The target is a bacterial SseB protein N-terminal domain-containing protein.

Target sequence: MDFDQLVAEAQFGQSKTGEHALWKAALTLDRWYFLGAGQDDDVEPMFAQHDGKTHLLAFTDEDRAQAMAEQLEQRSGSRPAILHMDVPDAIDYLRVLDEDGQVAGVHFNNGAHAFGESLVNIIEMSKRYRG

Starting nanobody, numbered sequentially along the chain: QVQLVETGGGLVQAGGSLRLSCAASGRTISTFTMAWFRQAPGTEREFVALIDKDGSASYADSVKGRFVISRDNDKNMAYLQMNSLKSEDTAIYYCGAGVAFYGTQNRRAKAFHYWGQGTQVTVSS

Every structure and outcome here reflects how a prediction model sees the interface; none is a lab measurement.

## Mutant 1: A bigger ring in CDR3

How does the nanobody fare with Phe101Trp, Tyr102Asn, Gln105Leu and Lys110Arg? The calculation strongly disfavors this mutant, so the starting sequence remains the working design.

The contacts offer little explanation. Trp101 keeps the old ring's hydrophobic partners, target Phe34, Pro45, Leu83 and Met85, and adds Tyr93. Asn102 preserves the backbone hydrogen bond with target His84. Arg110 still forms salt bridges with target Asp42 and Glu44, although it no longer packs against the latter.

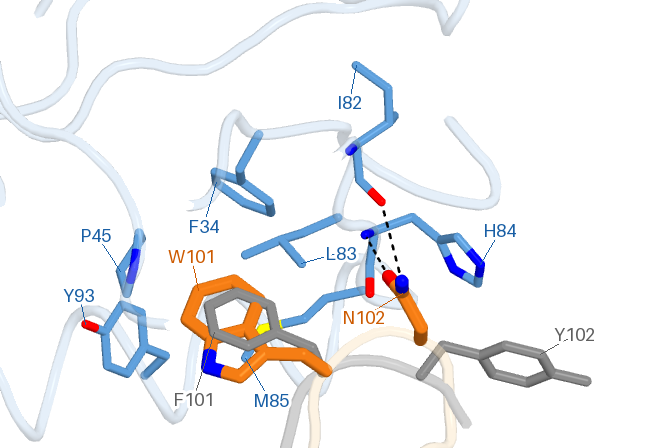
Phe101Trp and Tyr102Asn near target Phe34, Leu83 and His84, with old side chains gray, new ones orange and target residues blue. Throughout, dashed lines are the polar contacts of just the one model drawn; the text goes by what most predictions agree on, which may be fewer bonds.

## Mutant 2: An acid at 101

What about Phe101Asp, Tyr102Phe and Asn106His? They are strongly disfavored, and no reliable binding pose emerges. Burying a charge in the hydrophobic patch that held the binder's Phe101 is a plausible cost, though the other mutations may contribute.

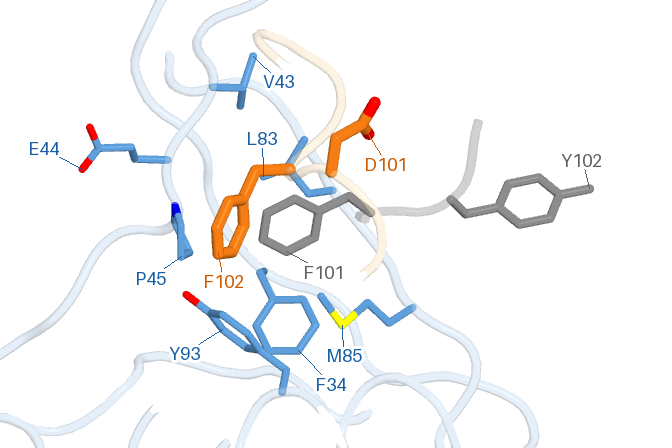
Phe101Asp and Tyr102Phe overlaid on the working design's pose, near target Phe34, Pro45 and Met85.

## Mutant 3: Histidines and a methionine

Do Tyr102His, Lys110His and His113Met help? No, the calculation disfavors them by a wide margin.

His102 and Met113 keep their predecessors' contacts with target His84 and Val96, respectively. His110 still rests against target Glu44, but the salt bridges to that residue and Asp42 are gone. Histidine is mostly neutral, so leaving these acids without a replacement positive partner may be the problem.

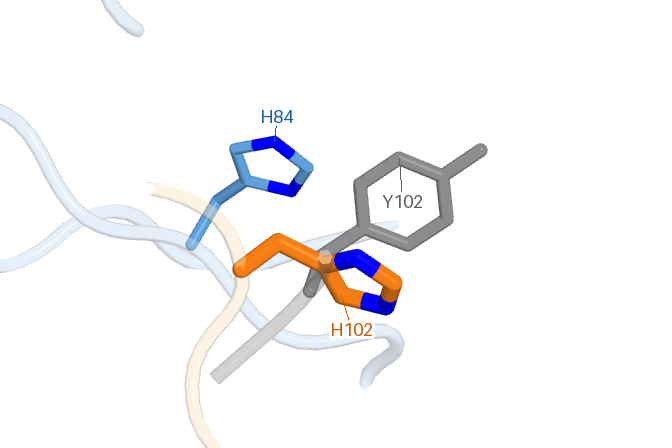
Tyr102His beside target His84.

## Mutant 4: Proline at 102

What happens with Asp54Tyr, Tyr102Pro and Asn106Thr? The combination is disfavored.

Pro102 still touches target His84 but loses the backbone hydrogen bond, consistent with proline having no amide hydrogen to donate. Thr106 gives up the asparagine's contact with target Asp41, while binder position 54 has no stable partner before or after. Either loss could matter.

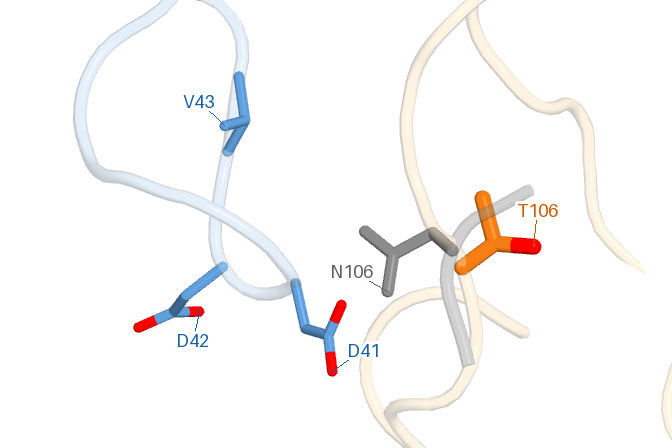
Asn106Thr near target Asp41, Asp42 and Val43.

## Mutant 5: Trimming the aromatics

How do Ala100Pro, Phe101Ala and Tyr114Phe compare with the working design? The calculation disfavors them.

Pro100 gains contact with target Asp89, but Ala101 reaches only Met85 of the target's hydrophobic patch. Phe114 stays against target Val96 and, lacking a hydroxyl, loses the hydrogen bond to Glu99. These losses probably outweigh the new packing.

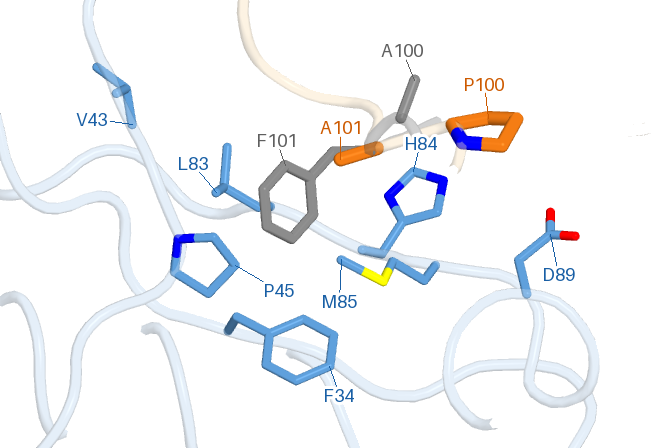
Phe101Ala and Ala100Pro with target Phe34, Pro45, Met85 and Asp89.

## Mutant 6: Valine at 101

Is there anything to gain from Arg27Lys, Phe101Val and Tyr102Phe? This set is heavily disfavored, and the model cannot place the nanobody with confidence.

Valine is hydrophobic but may be too short to cover the target surface under the binder's Phe101. Lysine might also fail to reproduce Arg27's salt bridge with target Asp92. Without a trustworthy pose, both ideas remain guesses.

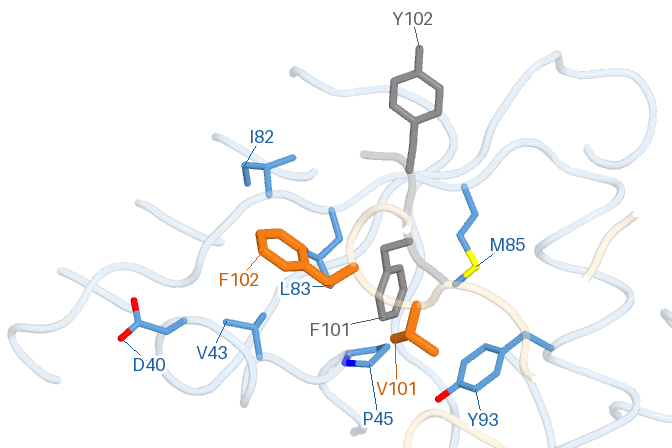
Phe101Val and Tyr102Phe near target Pro45, Leu83, Met85 and Tyr93.

## Mutant 7: Redistributing CDR3's charges

What do Ala100Arg, Tyr102Phe, Arg108Ile and Lys110Phe do together? The result is disfavored by the calculation, and the pose shifts.

Ile108 loses contact with target Asp42, and Phe110 trades the lysine's salt bridges for a backbone hydrogen bond with target Val43. Arg100 only grazes the target, while Phe102 keeps the backbone bond with target His84. Greasy side chains seem a poor match for the target's acidic stretch from Asp41 to Glu44.

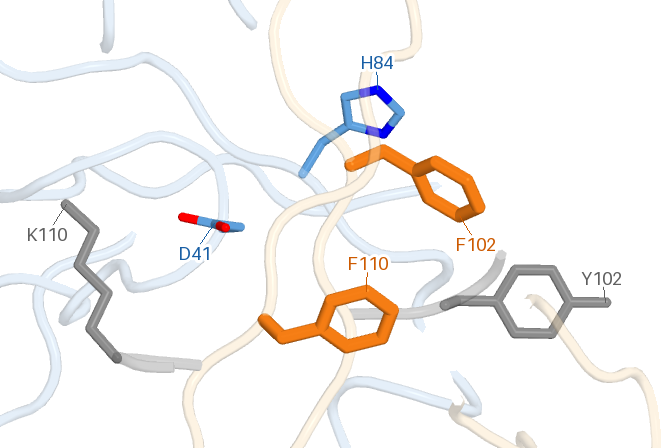
Lys110Phe and Tyr102Phe with target Asp41 and His84, the old binder overlaid on the new pose.

## Mutant 8: Charges for rings

Can the interface take Phe101Arg, Asn106His and Tyr114Asp? The calculation strongly disfavors them and settles on no dependable pose. In the working design, Phe101 covers the hydrophobic patch and Tyr114 lies against target Val96 and Glu99. Arginine probably suits that patch poorly, and Asp114 could repel target Glu99.

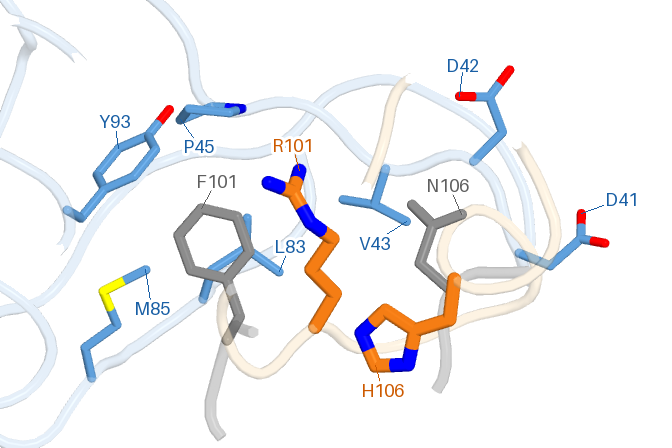
Phe101Arg and Asn106His overlaid on the working design's pose, near target Asp41, Pro45 and Met85.

## Mutant 9: Changes in CDR2 and CDR3

Where do Lys53Arg, Tyr102Gly, Asn106Asp and Arg107Ile lead? To a strongly disfavored mutant whose placement is too uncertain to read.

Arg53 retains the charge that paired the lysine with target Asp89. However, Asp106 puts an acid where the binder touched target Asp41, Ile107 removes a nearby positive charge, and Gly102 may loosen CDR3. Any of these could contribute.

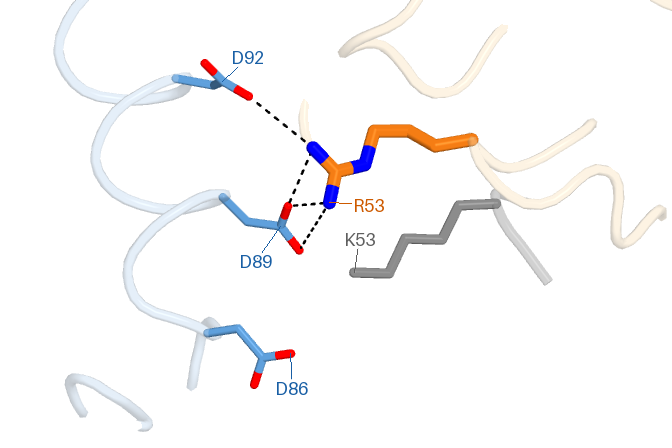
Lys53Arg near target Asp86, Asp89 and Asp92.

## Mutant 10: One carbon more or less

Do changes as small as Thr31Ser, Val99Ile and Ala100Gly register? They do, and the calculation disfavors them.

Ser31 keeps the hydrogen bond to target Asp92. Ile99 still sits against target Met85, Asp92 and Tyr93 but loses Asp89, and Gly100 skims target Met85 much as alanine did. Such modest differences do not clearly explain the outcome.

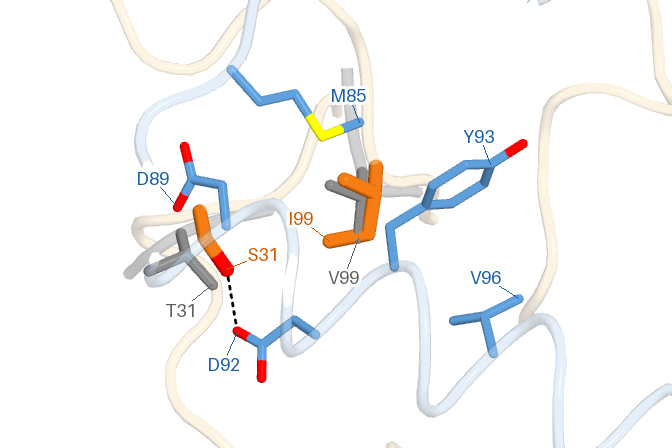
Val99Ile and Thr31Ser with target Met85, Asp89, Asp92 and Tyr93.

## Mutant 11: Branched side chains in CDR3

How about Tyr102Thr with Thr104Ile? The pair is favored by the calculation, and both mutations enter the working design.

Thr102 keeps the backbone pairing with target His84 and adds a hydrogen bond from its hydroxyl to that residue's backbone. Ile104 packs against target Leu83, where the old threonine had no lasting contact. Threonine suits extended backbones, which may help alongside this target strand, but neither mutation is tested alone.

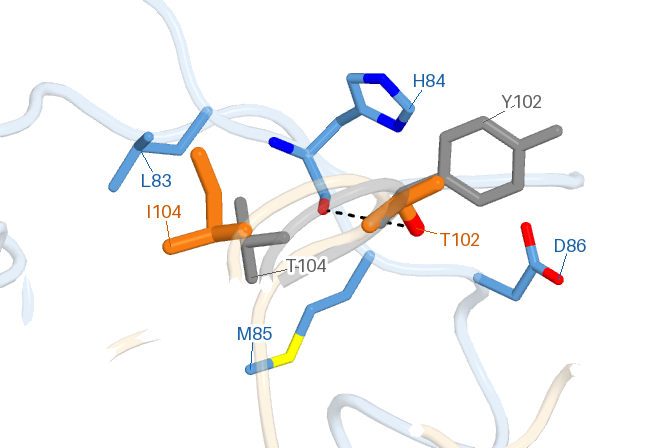
Tyr102Thr and Thr104Ile along target Leu83, His84, Met85 and Asp86.

## Mutant 12: Glycine at 102, lysine at 111

Can Met34Leu, Thr102Gly and Ala111Lys build on that? No, this mutant is disfavored, and the working design stands.

Gly102 retains the backbone pairing with target His84 but loses the threonine's side-chain hydrogen bond and packing. Lys111 gains a hydrogen bond to the backbone of target Val43, and binder position 34 stays off the interface. Removing the side chain at 102 is a likely cost.

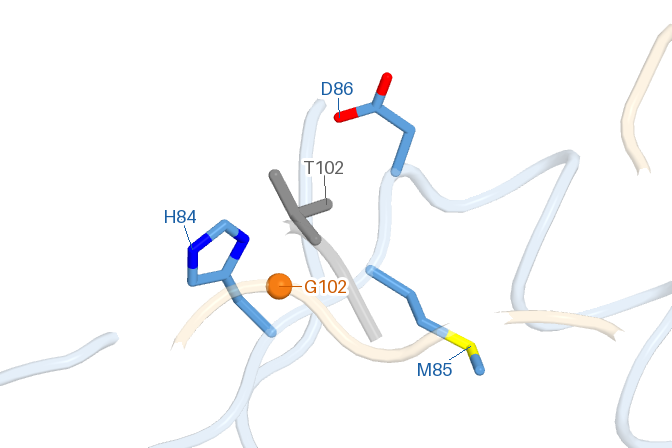
Thr102Gly beside target His84, Met85 and Asp86.

## Mutant 13: Familiar mutations, regrouped

What if Thr31Ser, Asn106Thr and Ala111Lys arrive together? The calculation favors them, and all three are carried forward.

Ser31 now hydrogen-bonds to target Asp89 as well as Asp92. Thr106 bonds to the target backbone at Asp41, where the asparagine used Val43. Unlike alanine, Lys111 reaches the target, touching Asp42, bonding to the Val43 backbone and forming a salt bridge with Glu44. The binder's Arg108 also gains a salt bridge with target Asp41.

Better charge pairing may explain the gain. Each of these mutations appeared earlier in a disfavored mutant, so a group's outcome is no verdict on its members.

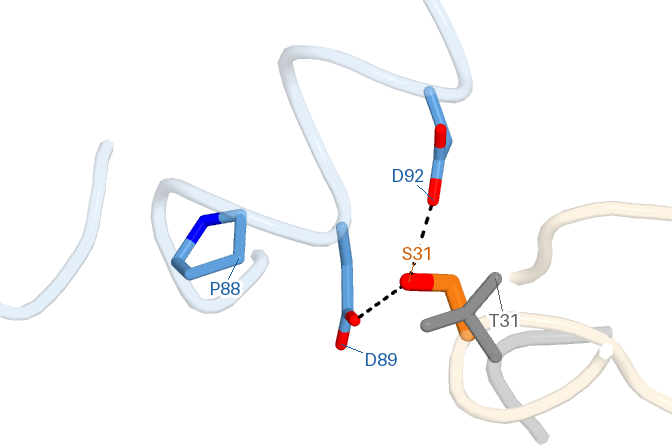
Thr31Ser near target Pro88, Asp89 and Asp92.

## Mutant 14: Conservative swaps

Are Phe32Leu, Arg107Lys and Tyr114Phe tolerated? They are strongly disfavored.

Binder positions 32 and 107 had only glancing contacts to begin with. The clearest change is at Phe114, which loses the hydrogen bond and packing with target Glu99 and now only brushes Val96. As in mutant 5, this suggests that the tyrosine hydroxyl matters, without isolating it.

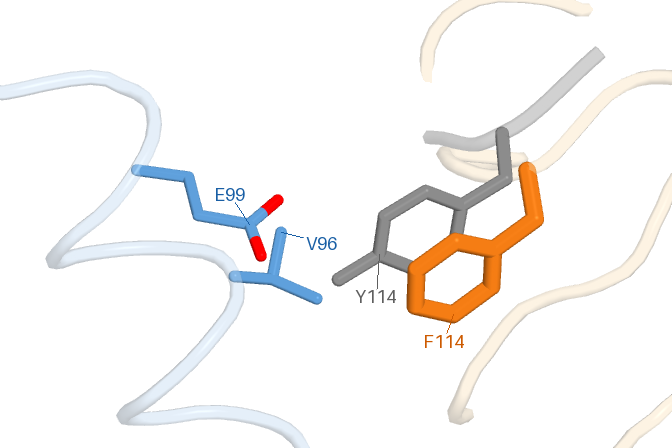
Tyr114Phe beside target Val96 and Glu99.

## Mutant 15: Neutral residues late in CDR3

What comes of Arg108Trp, Lys110Val and Tyr114Ser? The calculation disfavors them sharply and finds no convincing pose. The mutations remove the charges that paired binder positions 108 and 110 with the target's Asp41–Asp42 loop, along with the ring that lay against target Val96 and Glu99. Disturbing both regions at once may be too much.

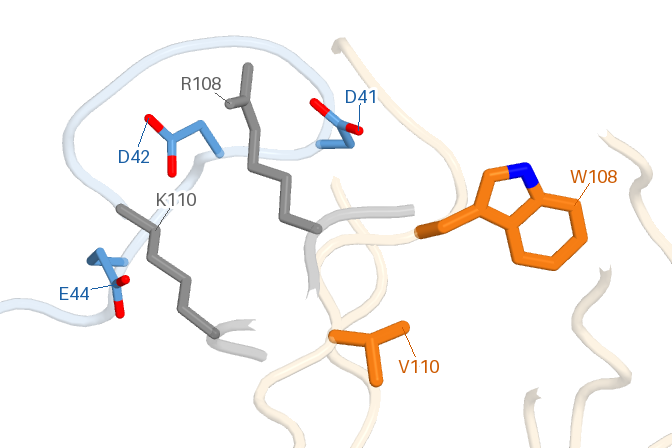
Arg108Trp and Lys110Val overlaid on the working design's pose, near target Asp41, Asp42 and Glu44.

## Mutant 16: Charge changes across the CDRs

How do Ser30Arg, Ser58Asp, Gly98Arg and Lys110Ser fare? They are favored, and this mutant becomes the working design.

None of the new residues holds a stable target contact, and Ser110 gives up a salt bridge with target Asp42. Elsewhere, the binder's Lys111 picks up that acid, Arg27 pairs with target Glu99, and Ile104 regains target Leu83. The benefit may be indirect, through loop shape or a more positive charge facing an acidic surface. In this setting, the binder can do without Lys110.

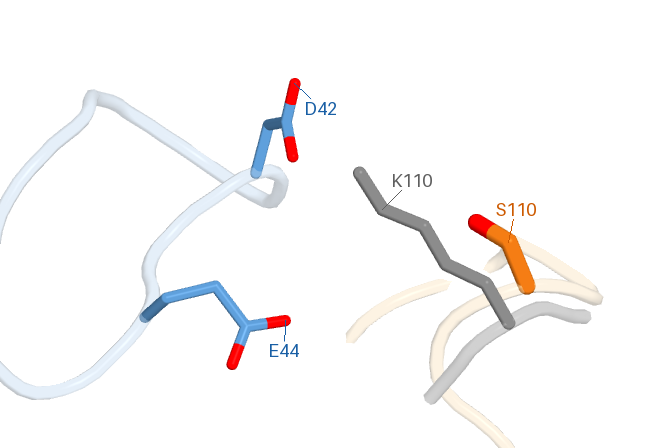
Lys110Ser near target Asp42 and Glu44.

## Mutant 17: Glycine, proline and lysine

What is the effect of Ser31Gly, Thr106Pro and Arg108Lys? The calculation strongly disfavors them, so none is kept.

Gly31 loses the hydrogen bonds to target Asp89 and Asp92, and Pro106 loses the bond to the backbone of target Asp41. Lys108 pairs with target Asp42 in place of Asp41. The missing hydroxyls are plausible causes, though altered loop flexibility may also count.

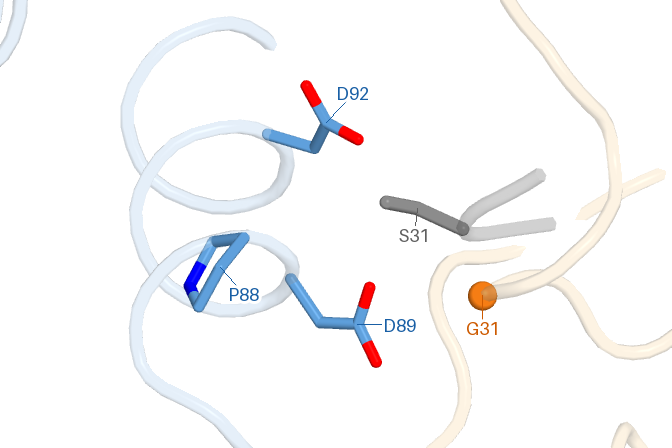
Ser31Gly beside target Pro88, Asp89 and Asp92.

## The resulting design

Mutant 16 is the best design overall, strongly favored over the start and with a confidently predicted interface. It carries Ser30Arg, Thr31Ser, Ser58Asp, Gly98Arg, Tyr102Thr, Thr104Ile, Asn106Thr, Lys110Ser and Ala111Lys.

Final sequence: QVQLVETGGGLVQAGGSLRLSCAASGRTIRSFTMAWFRQAPGTEREFVALIDKDGSADYADSVKGRFVISRDNDKNMAYLQMNSLKSEDTAIYYCGARVAFTGIQTRRASKFHYWGQGTQVTVSS

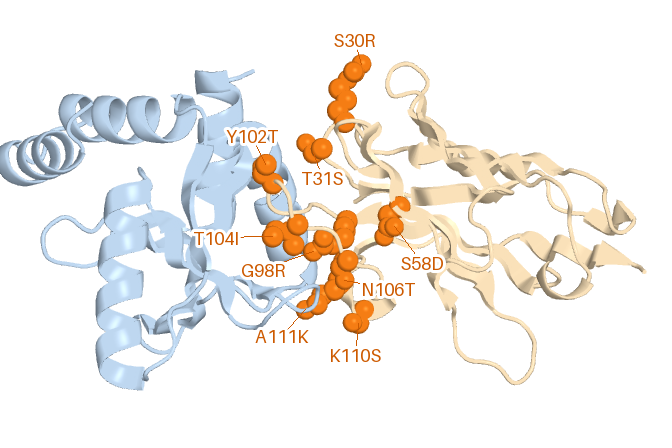
The final complex, with the target pale blue, the binder pale orange and side chains that differ from the start as orange spheres.

## What this target wants

Because mutations always come in groups here, the lessons for single positions are inferences. At the center, the predictions favor hydrophobic packing, with binder Val99 against target Met85 and Tyr93, and Phe101 on target Phe34, Pro45, Leu83 and Met85. Every mutant replacing Phe101 is disfavored. Beside it, they favor Thr102 hydrogen-bonding to target His84, together with Ile104 against target Leu83.

Around that center, the predictions favor positive charges and hydroxyls facing the target's acids. Binder Arg27, Ser31 and Lys53 meet the target's Asp86, Asp89, Asp92 and Glu99, while binder Tyr114 offers a ring to target Val96 and a hydroxyl to Glu99. Binder Thr106, Arg108 and Lys111 serve the target's Asp41, Asp42 and Glu44.

The calculation tends to disfavor designs that shrink or charge the binder's Phe101, strip the hydroxyl from 31 or 114, put glycine or proline at 102, or withdraw positive charge from the target's acidic loop without supplying another partner.